The target is a DUF55-domain-containing protein from Rhizophagus, possibly just one domain of it.

Target sequence: MKFWIGVVSNDHVKIGIKEGFAQFGHGKLSPIKRLGNGDIIIYYSPREEMNVKSLAIKGFTAIGVVEGKIPYNPPGPARVKVKYLKTKKYLHIHDVLDNLTFIKNKKRWGILFRRSLFEINKQDFMLILKNMVDEEIYKQFE

The binder is a nanobody, starting from this sequence: DVQLQASGGGSVQAGGSLRLSCVASQNIDDFILMGWYRQVPGSQRERVALIAGDSADYAGSVEGRFTISRDNAKNSIYLQMNNLKPEDSAVYYCRALLETSYWGQGTQVTVSS

Co-folded model of the target and the binder:
């Protein structure tokens, strides 16, 4: 079981939750190939929309479990099926910045989120999860 | 309504093996994840193993000794427990996450020295 952060605007996260999928890098295939069935994805959203004038979010907005692959039909986007956990809130990055082990340079943390999809360890996943879900869901992983 | 039935518990000597089974009342592909938990009297239930799709996660105390698996055709998950120790003695519960958590009945595992 691997744990991933995917960087997606929050409007696209909402569509993915509603329709039960994930896509990254504007629908590129290469991020999807890295995901295993049963891996966990955490969304980080820099903004509400891709437009730089839209509302800044700078936080984690959803968590889901990869269920399987969707047949890839170019020129359409590459996608995976995802079952999303029920979350109680978004988690602003500054609320956990000092405790995330994958953030080694706290002054330049934003550069890490220019990647569309990257792996994290279980410790960092558990910290994010604890702040976003009810205790019942958190305890399943503890 | 979701029903889970756990079985396969028993008594073994230290170093022995047991296989637990959990049969779901519906297709296990419907669940977000499933897992095994254990509880000794007076303690909280603790996670033993989780399974989602082809991925598994284990508590550190059982890693390398226990293996979780699934059989979609039988709507079942399993826990293969090898090299059992007295501290593995507990009631074992299966759990499935959908909109909420569903719990199976416990099955007793007793490991004697």
């Amino acid at each position: 079981m691997k744990f991933w952060i995917g960087v997606v605007s929050n409007d696209h996260v909402k569509i993915g939750i509603k329709e039960g999928f994930a896509q990254f890098g504007h629908g590129k295939l290469s991020p999807i190939k890295r995901l295993g069935n049963g891996d966990i994805i955490i969304y980080y959203s820099p903004r509400e929309e891709m437009n730089v004038k839209s509302l800044a979010i700078k936080g984690f907005t959803a968590i889901g479990v990869v269920e399987g692959k969707i047949p890839y039909n170019p020129p359409g986007p590459a996608r995976v099926k995802v079952k999303y956990l029920k979350t109680k809130k978004y988690l602003h990055i500054h609320d956990v910045l000092d405790n995330l082990t994958f953030i080694k340079n706290k002054k330049r943390w934003g550069i890490l989120f220019r990647r569309s999809l990257f792996e994290i360890n279980k410790q960092d996943f558990m910290l994010i999860l604890k702040n976003m879900v009810d205790e019942e869901i958190y305890k399943q992983f503890e | 309504d979701v029903q889970l039935q756990a079985s396969g518990g028993g008594s073994v000597q230290a170093g022995g093996s047991l296989r637990l089974s959990c049969v779901a009342s519906q297709n296990i592909d419907d669940f977000i994840l499933m897992g095994w938990y254990r509880q000794v009297p007076g303690s909280q239930r603790e996670r033993v193993a989780l399974i989602a799709g082809d991925s598994a996660d284990y508590a550190g105390s059982v890693e390398g000794r226990f293996t979780i698996s699934r059989d979609n055709a039988k709507n079942s998950i399993y826990l293969q427990m090898n090299n059992l120790k007295p501290e593995d003695s507990a009631v074992y519960y299966c759990r499935a996450l959908l909109e909420t958590s569903y719990w199976g009945q416990g099955t007793q595992v007793t490991v004697s020295s």

The target's site combines a helical stretch (Glu136, Ile137, Gln140, Phe141), strand residues (Gly38, Val65, Glu67, Lys83) and nearby Met1, Asn37, Leu85 and Lys122. Numbering runs sequentially along each chain rather than following an antibody scheme. Replacements are always in the binder, and the residues they touch belong to the target. Every structure and binding effect here is computed rather than measured.

## Mutant 1

In Phe31Pro/Leu50Tyr/Asp54Gly, the original Phe31 and Asp54 make backbone hydrogen bonds to Lys83 and Asn37, while Leu50 lies against Gln140 and Phe141. The mutant is a far poorer predicted binder than the start. It has no reliable pose, though proline necessarily removes a backbone hydrogen-bond donor.

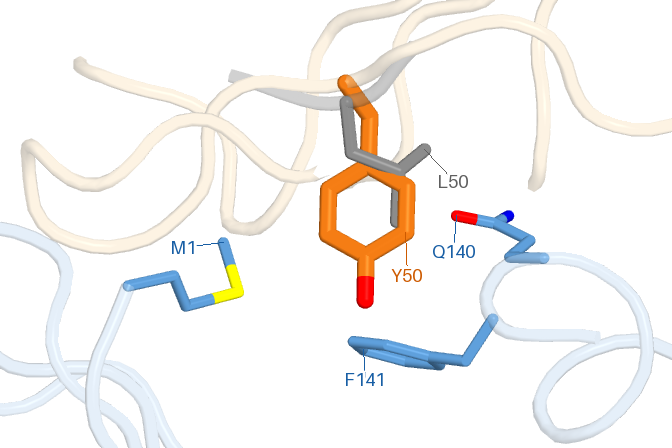
Leu50Tyr overlaid on the earlier pose near Met1, Gln140 and Phe141, with the old side chain gray, the new orange and target residues blue. The close-ups each come from a single predicted structure, whose polar contacts are dashed; the discussion ignores those that don't recur across predictions.

## Mutant 2

Phe31Asp/Gly53Asn/Ser101His alters Phe31 beside Lys83, Gly53 at the edge of Asn37 and Gly38, and Ser101, which hydrogen-bonds to Glu136 and Gln140. Predicted affinity is much lower. The placement is uncertain, so contacts cannot explain why.

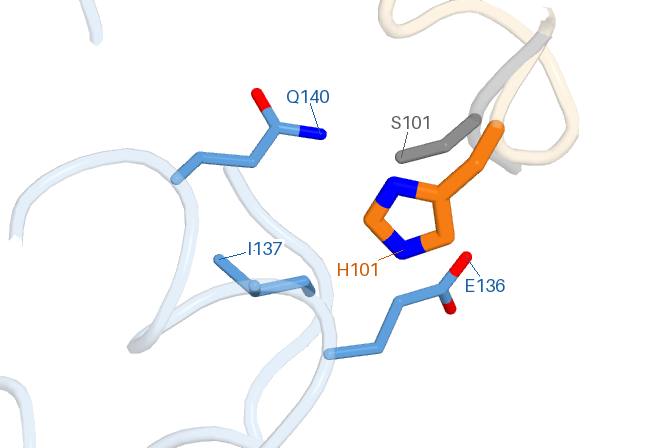
Ser101His overlaid on the earlier pose near Glu136, Ile137 and Gln140.

## Mutant 3

Asp29Ser/Leu50Lys/Asp54Tyr changes two backbone partners of Lys83 and Asn37, plus the leucine against Phe141. The set is computed to be strongly unfavorable. No dependable pose emerges; placing a charge beside Phe141 is one possible cost.

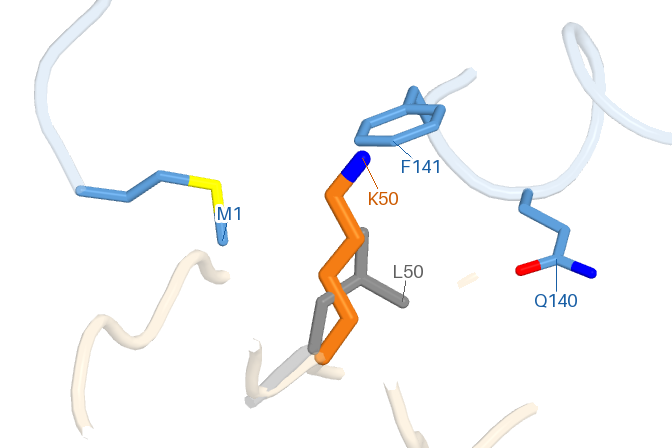
Leu50Lys overlaid on the earlier pose near Met1, Gln140 and Phe141.

## Mutant 4

Next comes Asp29Glu/Ser55Ala/Asp57Leu. Asp29 bonds to Lys83 through its backbone, Ser55 touches Met1 and Gly38 and bonds to the Asn37 backbone, and Asp57 touches Met1 and forms a salt bridge with Lys122.

This is a better predicted binder, and all three replacements carry forward. Glu29 keeps its bond, Ala55 keeps its neighbors and pairs backbones with Asn37, and Leu57 rests against Lys122. Nonpolar contact with the lysine's long chain may compensate for the salt bridge.

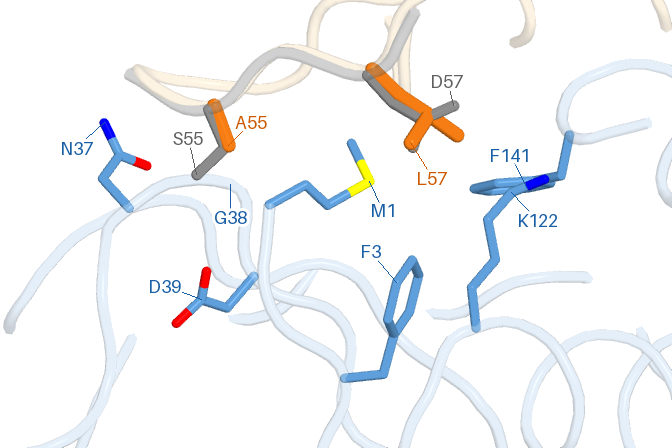
Ser55Ala and Asp57Leu with Met1, Asn37, Gly38 and Lys122.

## Mutant 5

Ala52Phe/Ala55His puts rings at Ala52, which grazes Met1, Asn37, Gly38 and Val65, and at Ala55, which sits against Met1 and Gly38. Predicted affinity falls far below that of the best design so far. The pose is unresolved, perhaps because the rings lack room.

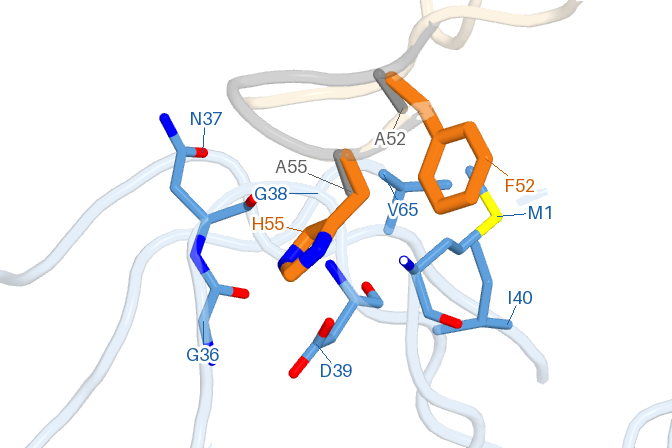
Ala52Phe and Ala55His overlaid on the earlier pose near Met1, Gly38 and Val65.

## Mutant 6

Phe31Tyr/Ser101Arg replaces a backbone partner of Lys83 and the serine bonded to Glu136 and Gln140. The pair is computed to be highly unfavorable.

Tyr31 holds no steady contact, and Arg101 only brushes Glu136 despite their opposite charges. Binder residues 29 and 30 also lose their Lys83 bonds. New contacts from the binder's Ile32 and Leu98 apparently fail to compensate.

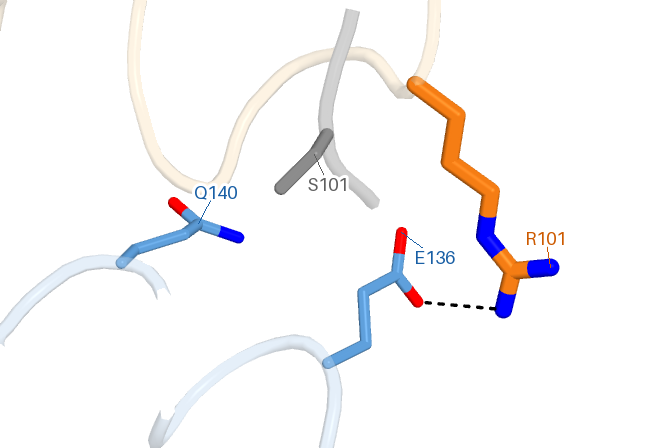
Ser101Arg with Glu136 and Gln140.

## Mutant 7

In Leu50Met/Ala52Leu/Ala56Met, the old leucine touches Phe141, and both alanines lightly touch Met1. The result is a much poorer predicted binder. It cannot be placed with confidence, and crowding at position 52 is again a candidate.

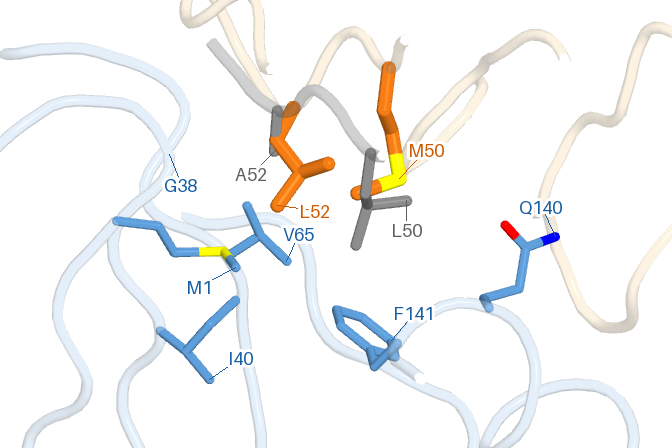
Ala52Leu and Leu50Met with Met1, Gly38, Val65 and Phe141.

## Mutant 8

Ala52Ile/Asp54Thr/Leu97Arg changes Ala52 near Gly38, Asp54 bonded to Asn37, and Leu97 against Ile137 and Gln140. Predicted affinity drops sharply. There is no trustworthy pose, but either bulk at 52 or charge beside Ile137 could contribute.

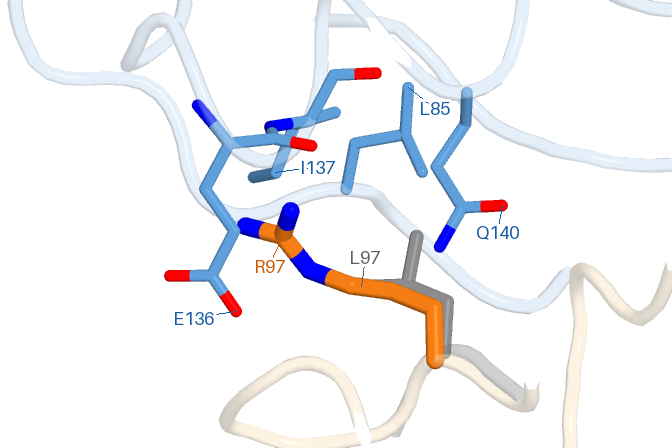
Leu97Arg overlaid on the earlier pose near Leu85, Ile137 and Gln140.

## Mutant 9

Ala52Tyr/Asp54Thr/Ala56Phe revisits the residues facing Gly38, Asn37 and Met1, respectively. It too is computed to be very unfavorable, with an uncertain pose. Every enlargement of Ala52 has fared badly, suggesting a tight space, although none was tested alone.

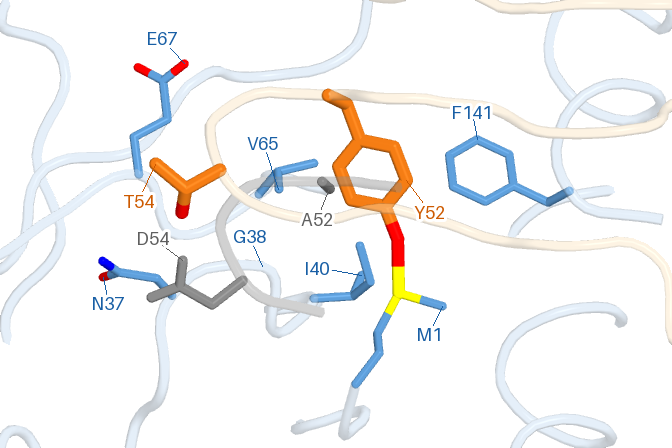
Ala52Tyr and Asp54Thr with Met1, Asn37, Gly38 and Val65.

## Mutant 10

Gly53Val/Arg95Gly adds a side chain where Gly53 skims Asn37 and Gly38. It also removes Arg95, which touches Gln140 and bonds to the Glu136 backbone.

Predicted affinity is much higher, and both replacements join the best design so far. Val53 nestles against Asn37, Gly38 and Glu67, Gly95 scarcely reaches Gln140, and the binder's Leu57 gains Met1. Backbone bonds from binder residues 31, 54 and 101 disappear. Valine may fill a gap while glycine relieves crowding, but their contributions cannot be separated.

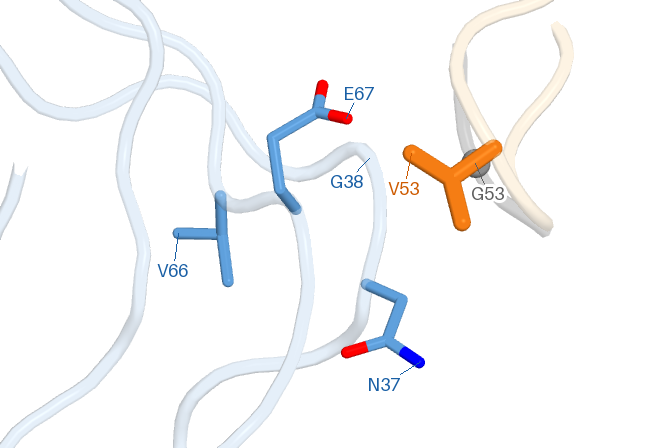
Gly53Val with Asn37, Gly38 and Glu67.

## Mutant 11

Leu50Arg/Val53His/Ala96Ser alters Leu50 against Gln140 and Phe141, the newly placed valine, and Ala96, whose backbone bonds to Gln140. The mutant is a far poorer predicted binder. No reliable pose results; making two nonpolar contacts polar is a plausible cause.

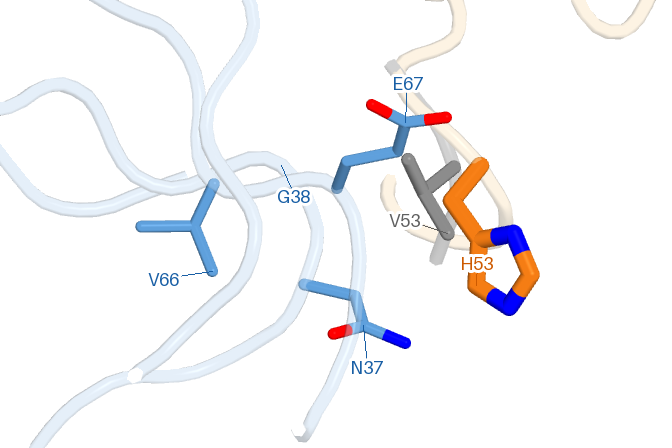
Val53His with Asn37, Gly38 and Glu67.

## Mutant 12

Glu29Phe/Ala55Ser/Gly95Arg replaces a backbone partner of Lys83 and restores two starting residues, beside Met1 and Gln140 respectively. Predicted affinity is lower.

Ser55 and Arg95 recover their bonds to the Asn37 and Glu136 backbones, but Phe29 loses its Lys83 bond. The binder's Tyr37 also loses its bond to the Gln140 backbone, which its Arg47 takes up. Recovered hydrogen bonds need not, it seems, improve the overall fit.

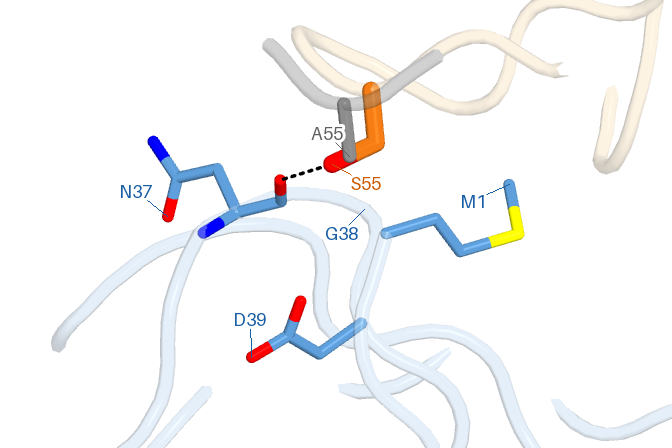
Ala55Ser with Met1, Asn37 and Gly38.

## Mutant 13

Leu33Lys/Leu97Phe changes two leucines flanking Gln140, the first also touching Phe141 and the second Ile137. This is computed to be strongly unfavorable. Lys33 keeps its neighbors and adds a bond to Gln140, while Phe97 loses Ile137. A partly buried charge or an ill-fitting ring could be responsible.

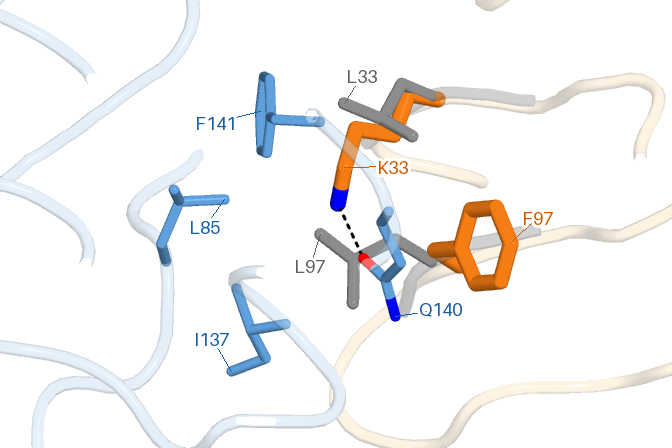
Leu33Lys and Leu97Phe with Ile137, Gln140 and Phe141.

## Mutant 14

In Ala56Thr/Gly95Arg/Ser101Ala, the original Ala56 pairs backbones with Met1, Gly95 grazes Gln140, and Ser101 bonds to Glu136 and Gln140. The mutant is a poorer predicted binder. Thr56 keeps its pairing and Arg95 regains its contacts, but Ala101 makes neither bond. The missing hydroxyl may matter, as may the returning arginine.

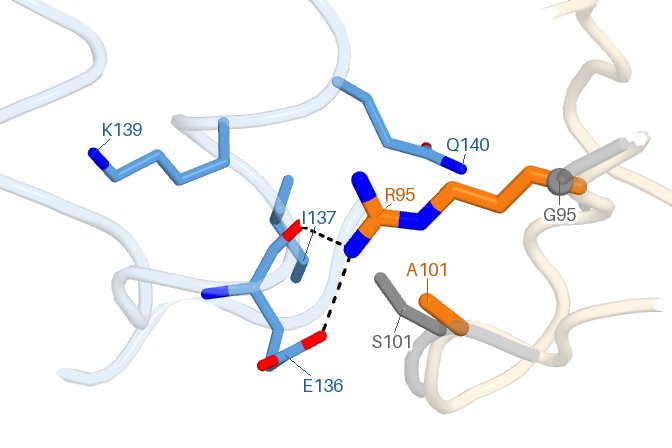
Ser101Ala and Gly95Arg with Glu136 and Gln140.

## Mutant 15

Gly95Lys/Glu99Leu replaces residues with only faint contacts, Gly95 to Gln140 and Glu99 to Lys86 and Ile137. Predicted affinity declines. Lys95 presses against Gln140, Leu99 finds no steady partner, and the binder's Tyr37 again loses its bond to the Gln140 backbone. Long, positive side chains at 95 may disturb the fit there.

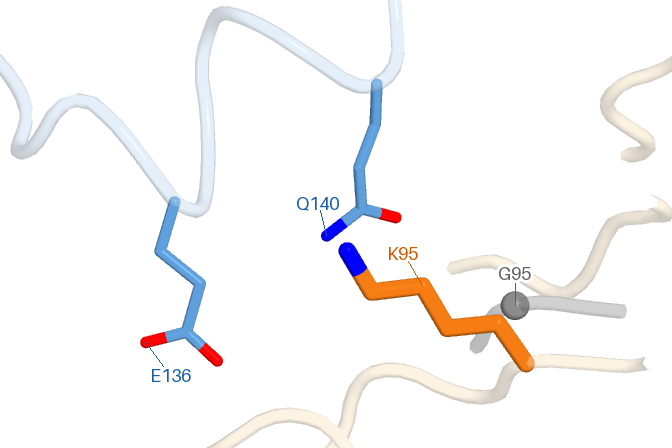
Gly95Lys with Glu136 and Gln140.

## Mutant 16

Leu33Ile/Leu50Phe/Leu97Val exchanges three leucines around Gln140; the first two also touch Phe141, and the third Ile137. The combination is computed to be favorable and becomes the best design so far.

Ile33 and Val97 keep their partners, Phe50 bridges Met1 and Phe141, and the binder's Tyr102 gains a backbone bond to Gln140. Reshaping the patch while keeping it nonpolar probably improves the fit. Tyrosine at 50 fared differently in mutant 1, but its hydroxyl and its companion replacements could each explain that.

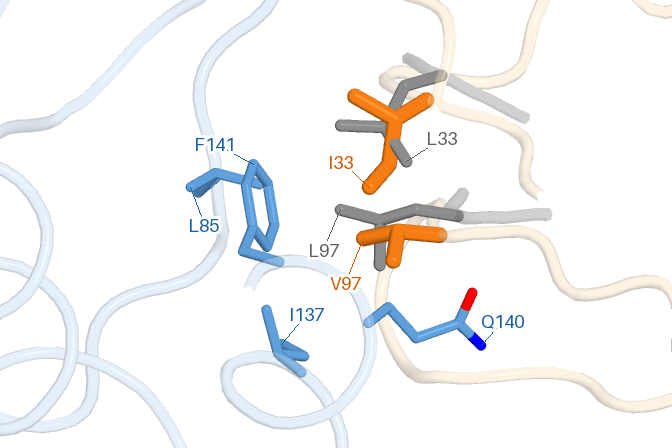
Leu97Val and Leu33Ile with Ile137, Gln140 and Phe141.

## Mutant 17

Phe31Met/Thr100Val changes Phe31, now just brushing Glu67 and Lys83, and Thr100, at the fringe of Ile137. Predicted affinity is lower. Both new residues keep those faint contacts and the binder's Ser101 gains Ile137, so the contacts do not explain the loss.

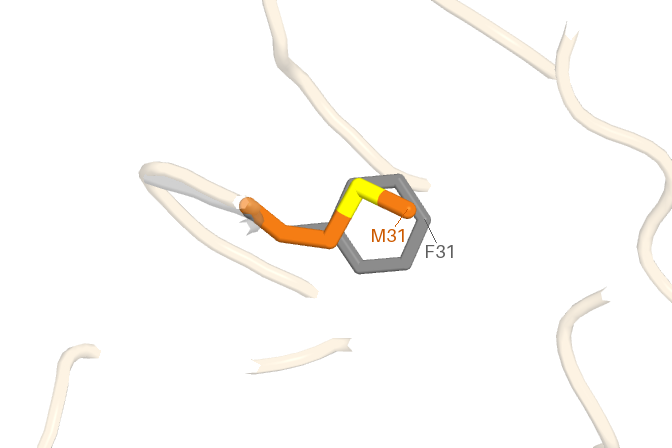
Close-up of Phe31Met, with no target residue near enough to be drawn.

## What the target asks of a binder

The best design overall is mutant 16, a far better predicted binder than the start, with a confidently modelled interface. It carries Asp29Glu/Leu33Ile/Leu50Phe/Gly53Val/Ser55Ala/Asp57Leu/Arg95Gly/Leu97Val.

Final sequence: DVQLQASGGGSVQAGGSLRLSCVASQNIEDFIIMGWYRQVPGSQRERVAFIAVDAALYAGSVEGRFTISRDNAKNSIYLQMNNLKPEDSAVYYCGAVLETSYWGQGTQVTVSS

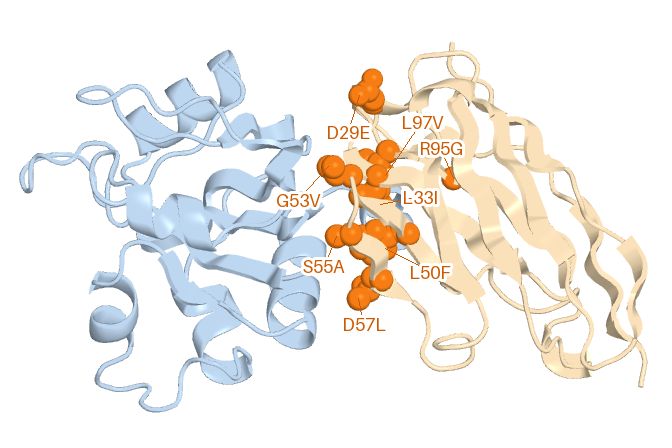
The final complex, with the target pale blue, the binder pale orange and side chains that differ from the start as orange spheres.

The predictions favor a binder that surrounds the target's Gln140, with hydrogen bonds from Tyr37, Ser101 and the backbones of Ala96 and Tyr102, and contact from Trp103. They favor nonpolar Ile33, Phe50 and Val97 against the target's Phe141, Met1 and Ile137. The binder's Ile32 covers Val65, Lys83 and Leu85, and its Arg47 bonds to the backbone of Phe141 and Glu142, though neither was varied.

Around the target's Gly38, the predictions favor compact residues: alanine at 52 and 55, and valine at 53. They also favor leucine at 57 against Lys122, and glycine at 95.

They argue against bulk at 52, positive charge at 33, 50, 95 or 97, and replacing Phe31, Asp54 or Ser101. Because replacements always came in groups, each of these preferences remains an inference.